# Side-chain swaps in a minibinder against a YceI-like protein

The target was the lipid/polyisoprenoid-binding YceI-like domain-containing protein from Roseivirga sp. 4D4.

Target sequence: MFLLNIQALAQKSYKSKAGLLIAKAENDYVITSHSFKRVTVSLDYDKAEVEIRFMPEASVEDSTFFRDEPIELKASLSIPSIKTQPHPDQRFFTRGKLHYKNKTYTLHGTGELKHHPGGETYTCTLMLQLKLSKSESLLLPGIGQVIEFLLHQTVLDRDF

Starting binder: QSKLTKKIKRKVKRKLRELVKADEKDEDEDEFWEKLDEIMEIMKELPPDDEALEYFEKVFDRLMKLRDVFFEDFDDDFDDFDDDD

All structures and effects on binding were computed, not measured.

## W33T and D84Y

Binder W33, in helix 2, lay against target H108, while loop residue D84 had no steady contact. With both swaps, the predicted complex seemed far more loosely bound. No reliable pose emerged, so the lost ring could not be blamed with any certainty.

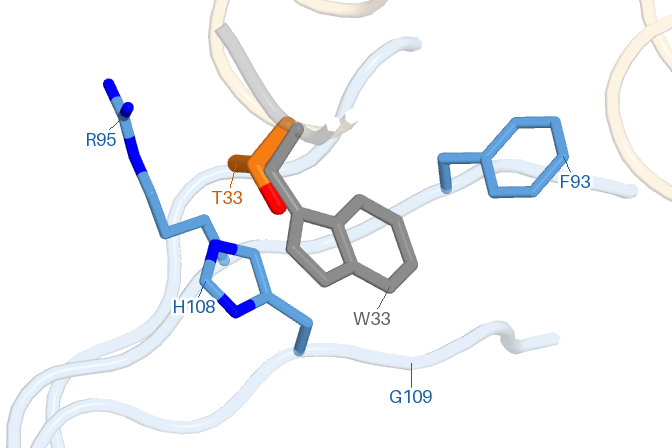
W33T overlaid on the earlier pose near target F93, R95, H108 and G109, with the old side chain gray, the new orange and target residues blue. Each close-up shows one of several predicted models, with close polar atoms joined by dashes; only those that persist from model to model count as bonds in the text.

## E57L and D61E

In helix 3, binder E57 and D61 both formed salt bridges with target R91. When they were swapped, predicted binding weakened. The binder could not be placed confidently; perhaps leucine suited the charged neighborhood poorly, or the longer acid sat badly against R91.

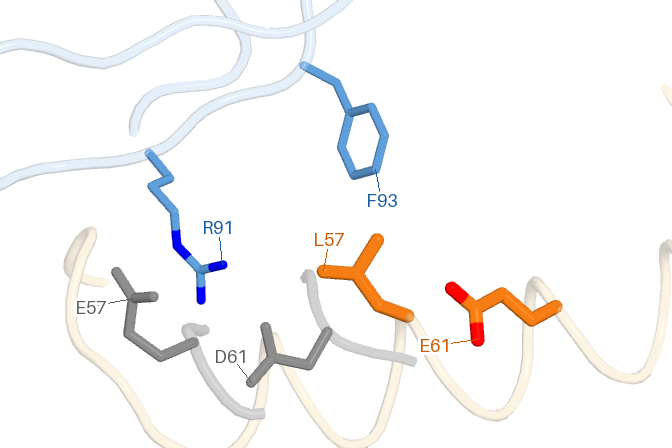
E57L and D61E on the earlier pose, beside target R91 and F93.

## W33S and F60W

Binder W33 touched target H108, and F60, in helix 3, nestled against target R91, F92, F93 and T110. The pair appeared to leave predicted affinity far lower. The pose was unresolved, though tryptophan may have been too bulky at 60.

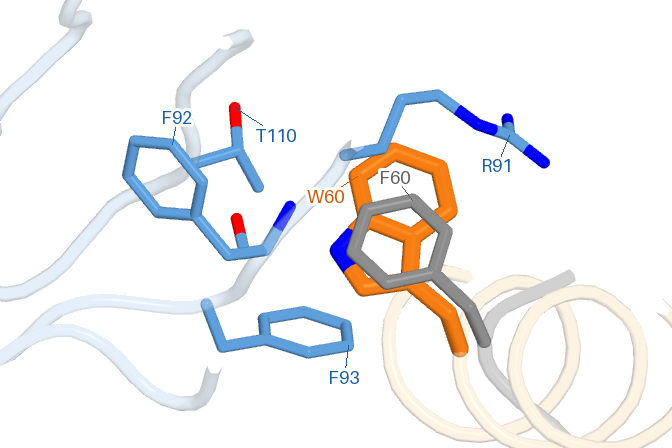
F60W on the earlier pose, among target R91, F92, F93 and T110.

## W33T, E57N and F60Y

These swaps altered the binder's contact with target H108, one salt bridge to R91, and the ring against R91–F93 and T110. Together they hurt computed binding badly. Without a dependable pose, the three effects could not be separated.

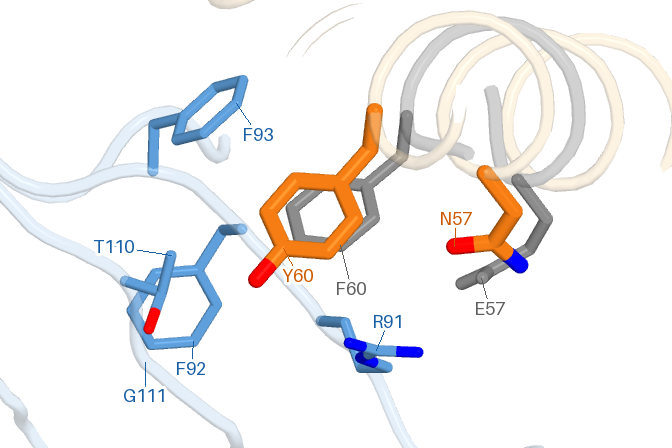
F60Y and E57N with target R91, F92, F93, T110 and G111.

## D37F and L63A

Binder D37, in helix 2, paired with target R95, and L63, in helix 3, leaned on target F93. The variant's predicted affinity rose above the start's, and it became the working design.

F37 spread across target S76, L77, S78, F93, T94 and R95, while A63 still reached F93. The pose shifted: binder E34 took up a salt bridge to R95, D30 met H108, W33 gained G109, and F56 left P80. A ring covering this stretch of strands probably offered more than an ion pair that a neighbor could supply, although L63A may have contributed.

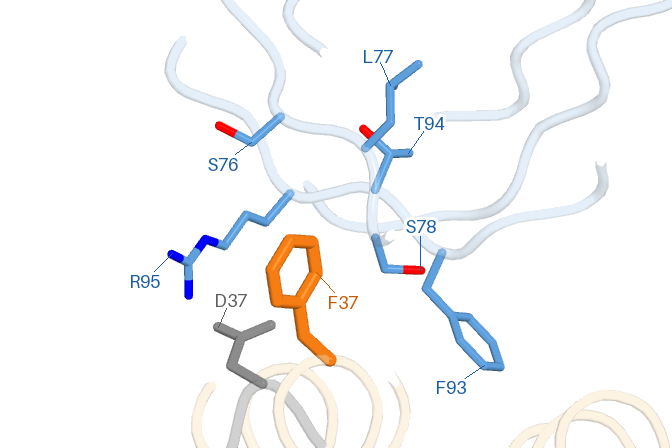
D37F against target S76, L77, S78, F93, T94 and R95.

## E29M, K44D and M64E

Binder E29 touched target S133 and hydrogen-bonded to the K134 backbone. K44, in helix 2, lay along target I79 and P80, bonding to the I79 backbone, and M64 covered target F93 and T110. With these swaps, the modelled complex seemed much looser and had no trustworthy pose. Aspartate cannot donate lysine's hydrogen bond, and a charge against F93 could also have been costly.

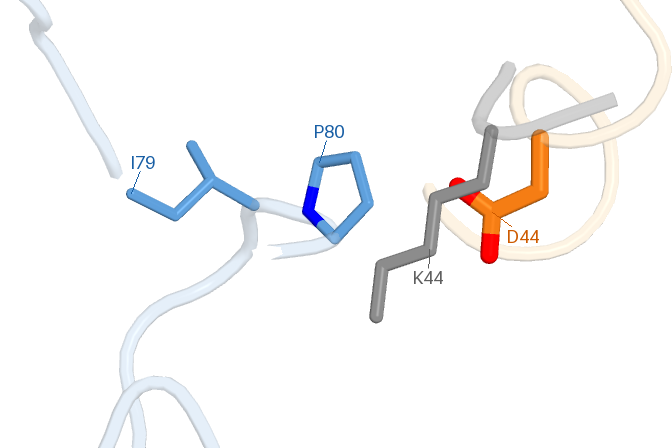
K44D on the earlier pose, beside target I79 and P80.

## K44F and F60Y

Binder K44 held the target's I79–P80 loop, and F60 rested on target R91–F93. When both were swapped, predicted binding weakened sharply. No convincing pose remained, but phenylalanine's inability to hydrogen-bond to the I79 backbone was a plausible cause.

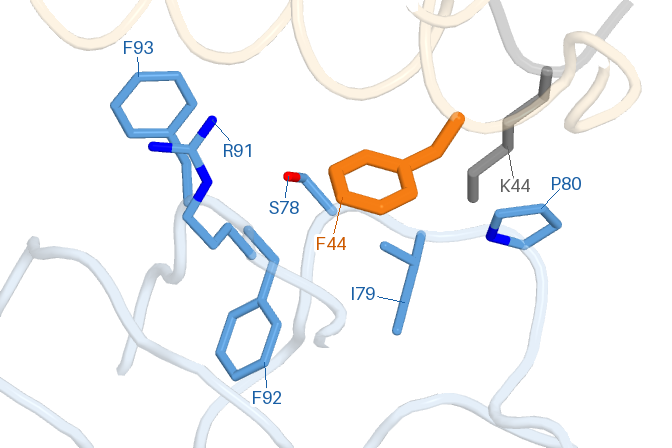
K44F on the earlier pose, with target S78, I79, P80, R91, F92 and F93.

## W33L and I42V

Binder W33 now spanned target F93, H108 and G109, whereas I42 had no lasting contact. These swaps seemed to leave predicted affinity lower. L33 kept only H108 and the pose moved, with binder E29 losing target S133 and K134, and D30 trading H108 for S133. Leucine perhaps fitted this patch less well, though I42V could have acted indirectly.

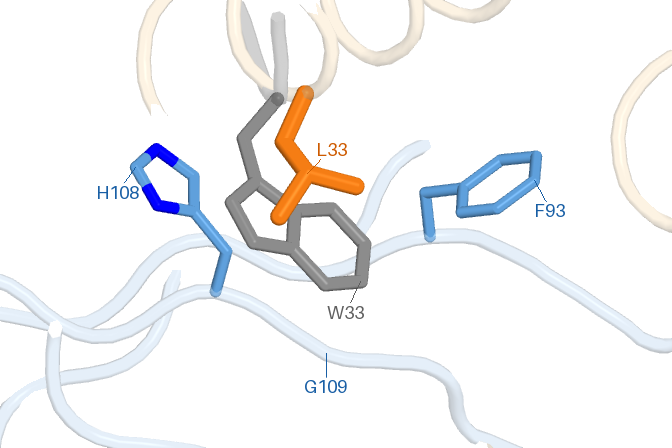
W33L beside target F93, H108 and G109.

## E57N and E72N

Binder E57 was salt-bridged to target R91, and loop residue E72 made no regular contact. The swaps helped computed binding, giving a new working design.

N57 only grazed target D89, Q90 and R91, and N72 stayed clear. Binder L53 gained Q90, and D30 bonded to S133 as E29 lost its hold there. The salt bridge at 57 was evidently dispensable; removing an acid near target D89 may have helped, but the contacts did not clearly explain the gain.

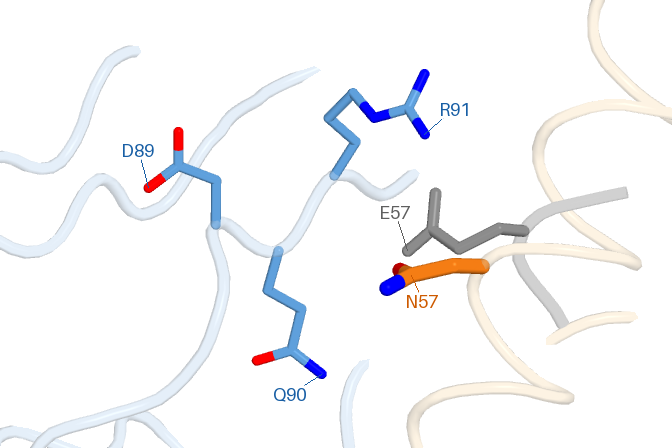
E57N near target D89, Q90 and R91.

## L36W and F37Y

Binder L36, in helix 2, touched target F93, and F37 covered target S76–S78 and F93–R95. This variant's predicted affinity sank far below the working design's. With no credible pose to inspect, crowding from two enlarged neighbors was only a guess.

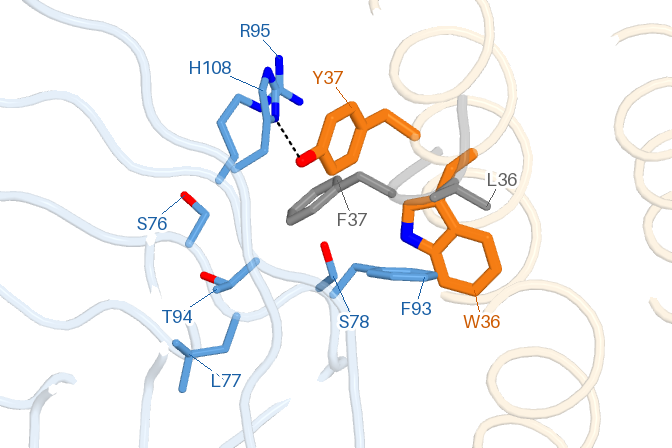
F37Y and L36W with target S76–S78, F93–R95 and H108.

## W33K and F37H

Binder W33 and F37 together covered the target from H108 across F93 to S76. With both replaced, the predicted complex seemed far more loosely bound. No pose could be trusted, but polar replacements would plausibly cover F93 poorly, and lysine might be repelled by target R95 or K131.

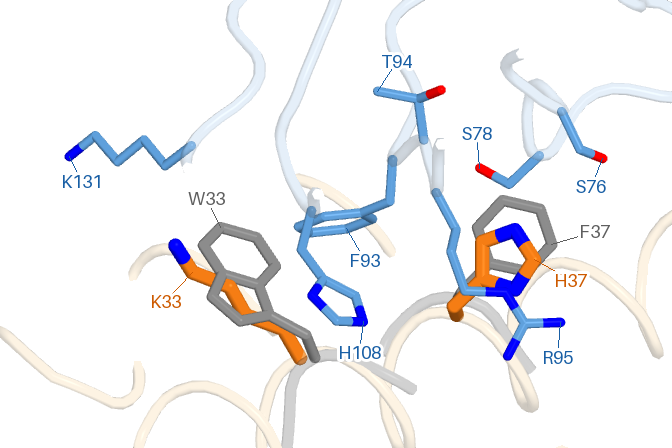
F37H and W33K with target S76, S78, F93–R95, H108 and K131.

## W33T and L36A

Binder W33 contacted target F93, H108 and G109, and L36 contacted F93. When both were shortened, predicted binding persisted about unchanged, and the working design was retained.

T33 still reached F93 and H108, and A36 reached F93. Binder E29 gained a salt bridge to target K131, and D30 left H108 for more contact with S133 and K134, perhaps compensating. Tryptophan was thus not essential in this background, although W33T had featured in two large losses.

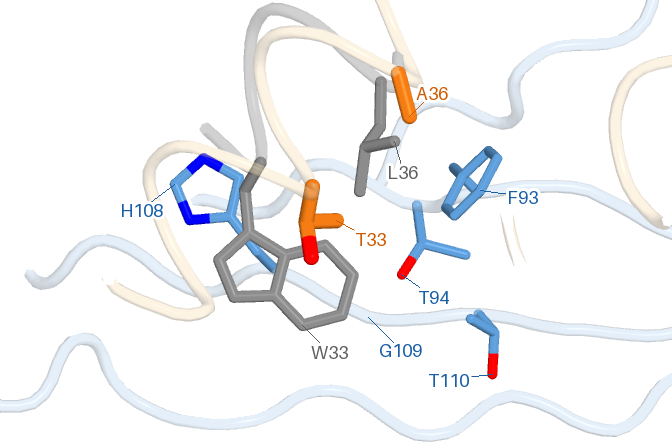
W33T and L36A with target F93, T94, H108, G109 and T110.

## F60Y and R67F

Binder F60 lay on target R91–F93, and R67, in helix 3, just brushed target T110. The swaps appeared to leave predicted affinity higher, and both entered the working design.

Y60 kept the old contacts and added T110, while F67 found no steady partner. Binder W33 also reached T110, and L53 met H87. Tyrosine's extra reach may have helped, and its two earlier setbacks could have reflected the accompanying swaps or the different background.

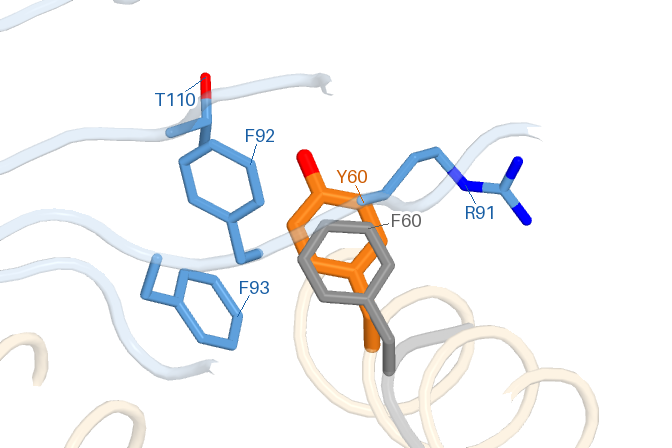
F60Y against target R91, F92, F93 and T110.

## K44F and Y60W

Binder K44 ran along target S78–P80, bonding to the I79 backbone, and Y60 covered target R91–F93 and T110. Replacing them hurt computed binding severely and left no reliable pose. Each new residue had appeared in an earlier large loss, so the missing hydrogen bond and the oversized ring were both suspects.

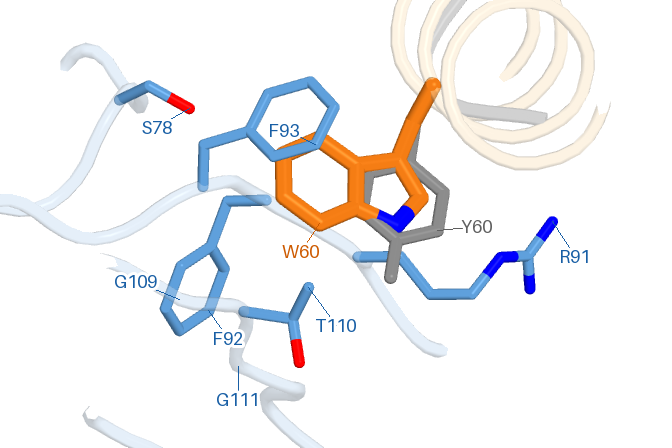
Y60W on the earlier pose, with target S78, R91–F93 and G109–G111.

## K35R, L36A and D68N

Of these binder residues, only L36 steadily touched the target, at F93; K35 was in helix 2 and D68 in helix 3. The variant's predicted affinity rose above the working design's, and all three swaps were kept. A36 still met F93, and the other two stayed off the interface. The contacts offered no explanation, beyond showing that alanine sufficed at 36.

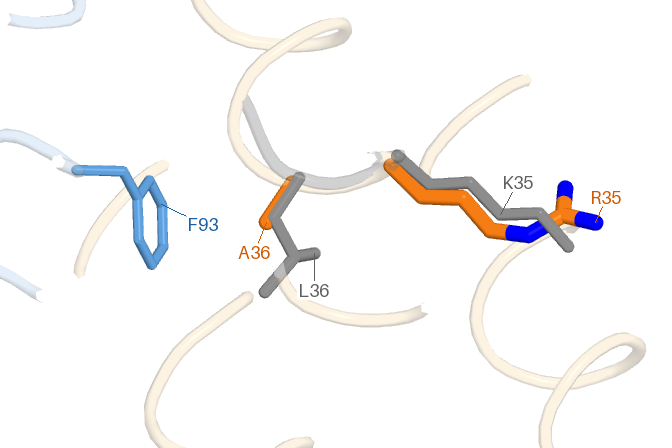
L36A and K35R, shown with target F93.

## E34D and D73G

Binder E34, in helix 2, formed a salt bridge with target R95 and both touched and hydrogen-bonded to H108; loop residue D73 had no stable partner. With these swaps, the modelled complex seemed about as tightly bound, and the working design stood. D34 preserved every interaction, suggesting that the carboxylate mattered more than side-chain length.

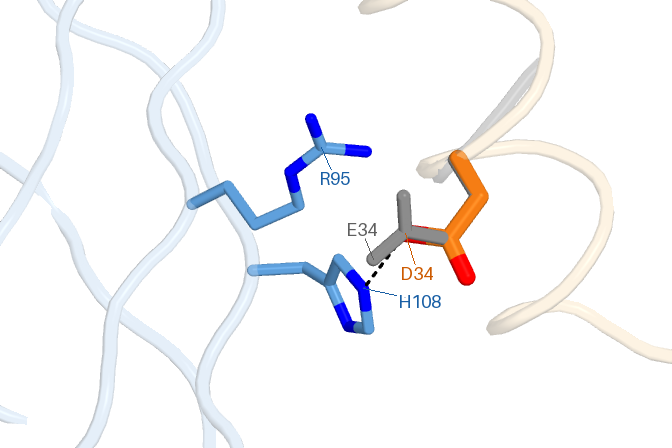
E34D beside target R95 and H108.

## E34A and E41R

Binder E34 engaged target R95 and H108, while E41, also in helix 2, only skimmed target L77 and S78. When both were swapped, predicted binding weakened. A34 lost the salt bridge and hydrogen bond and hardly reached H108, which binder D30 also left. R41 brought a positive charge close to R95, so lost attraction and new repulsion may both have counted.

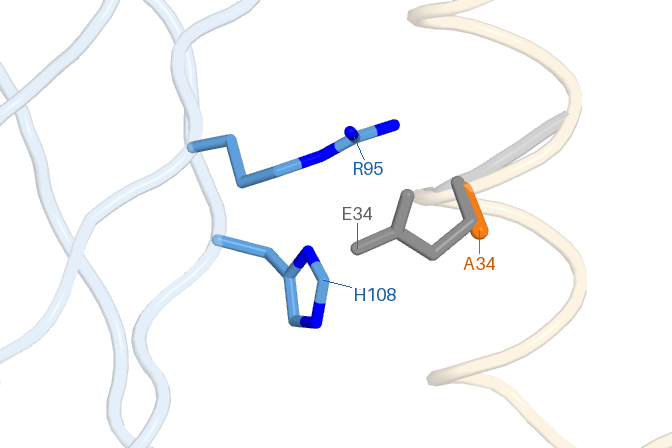
E34A beside target R95 and H108.

## The final design

The best design carried K35R, L36A, D37F, E57N, F60Y, L63A, R67F, D68N and E72N. It had a confidently modelled interface and was predicted to bind far better than the start.

Final binder: QSKLTKKIKRKVKRKLRELVKADEKDEDEDEFWERAFEIMEIMKELPPDDEALEYFNKVYDRAMKLFNVFFNDFDDDFDDFDDDD

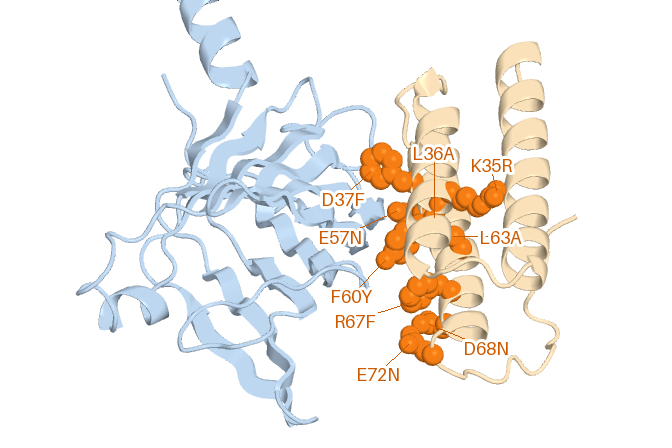
The whole final complex, with the target pale blue, the binder pale orange and side chains that differ from the start as orange spheres.

## What this target wants

The predictions favored two helices enclosing target F93 with mostly nonpolar side chains. Binder F37 covered the strands beside it, Y60 covered R91–F93 and T110, and M40 and M64 completed the cover. Alanine sufficed at binder positions 36 and 63. W33 reached across to target H108–T110, though threonine was tolerated alongside A36.

Around that core, the models favored polar partners: an acid of either length at binder 34 for target R95 and H108, D61 for R91, D30 for S133, and K44 for the I79 backbone. Neutral N57 ended up hydrogen-bonded to the target's D89 and R91 backbone.

The predictions argued against replacing binder K44, putting tryptophan at 36 or 60, making 37 more polar than phenylalanine, or placing positive charge near target R95. Because every design combined swaps, these preferences remain inferences about the individual positions.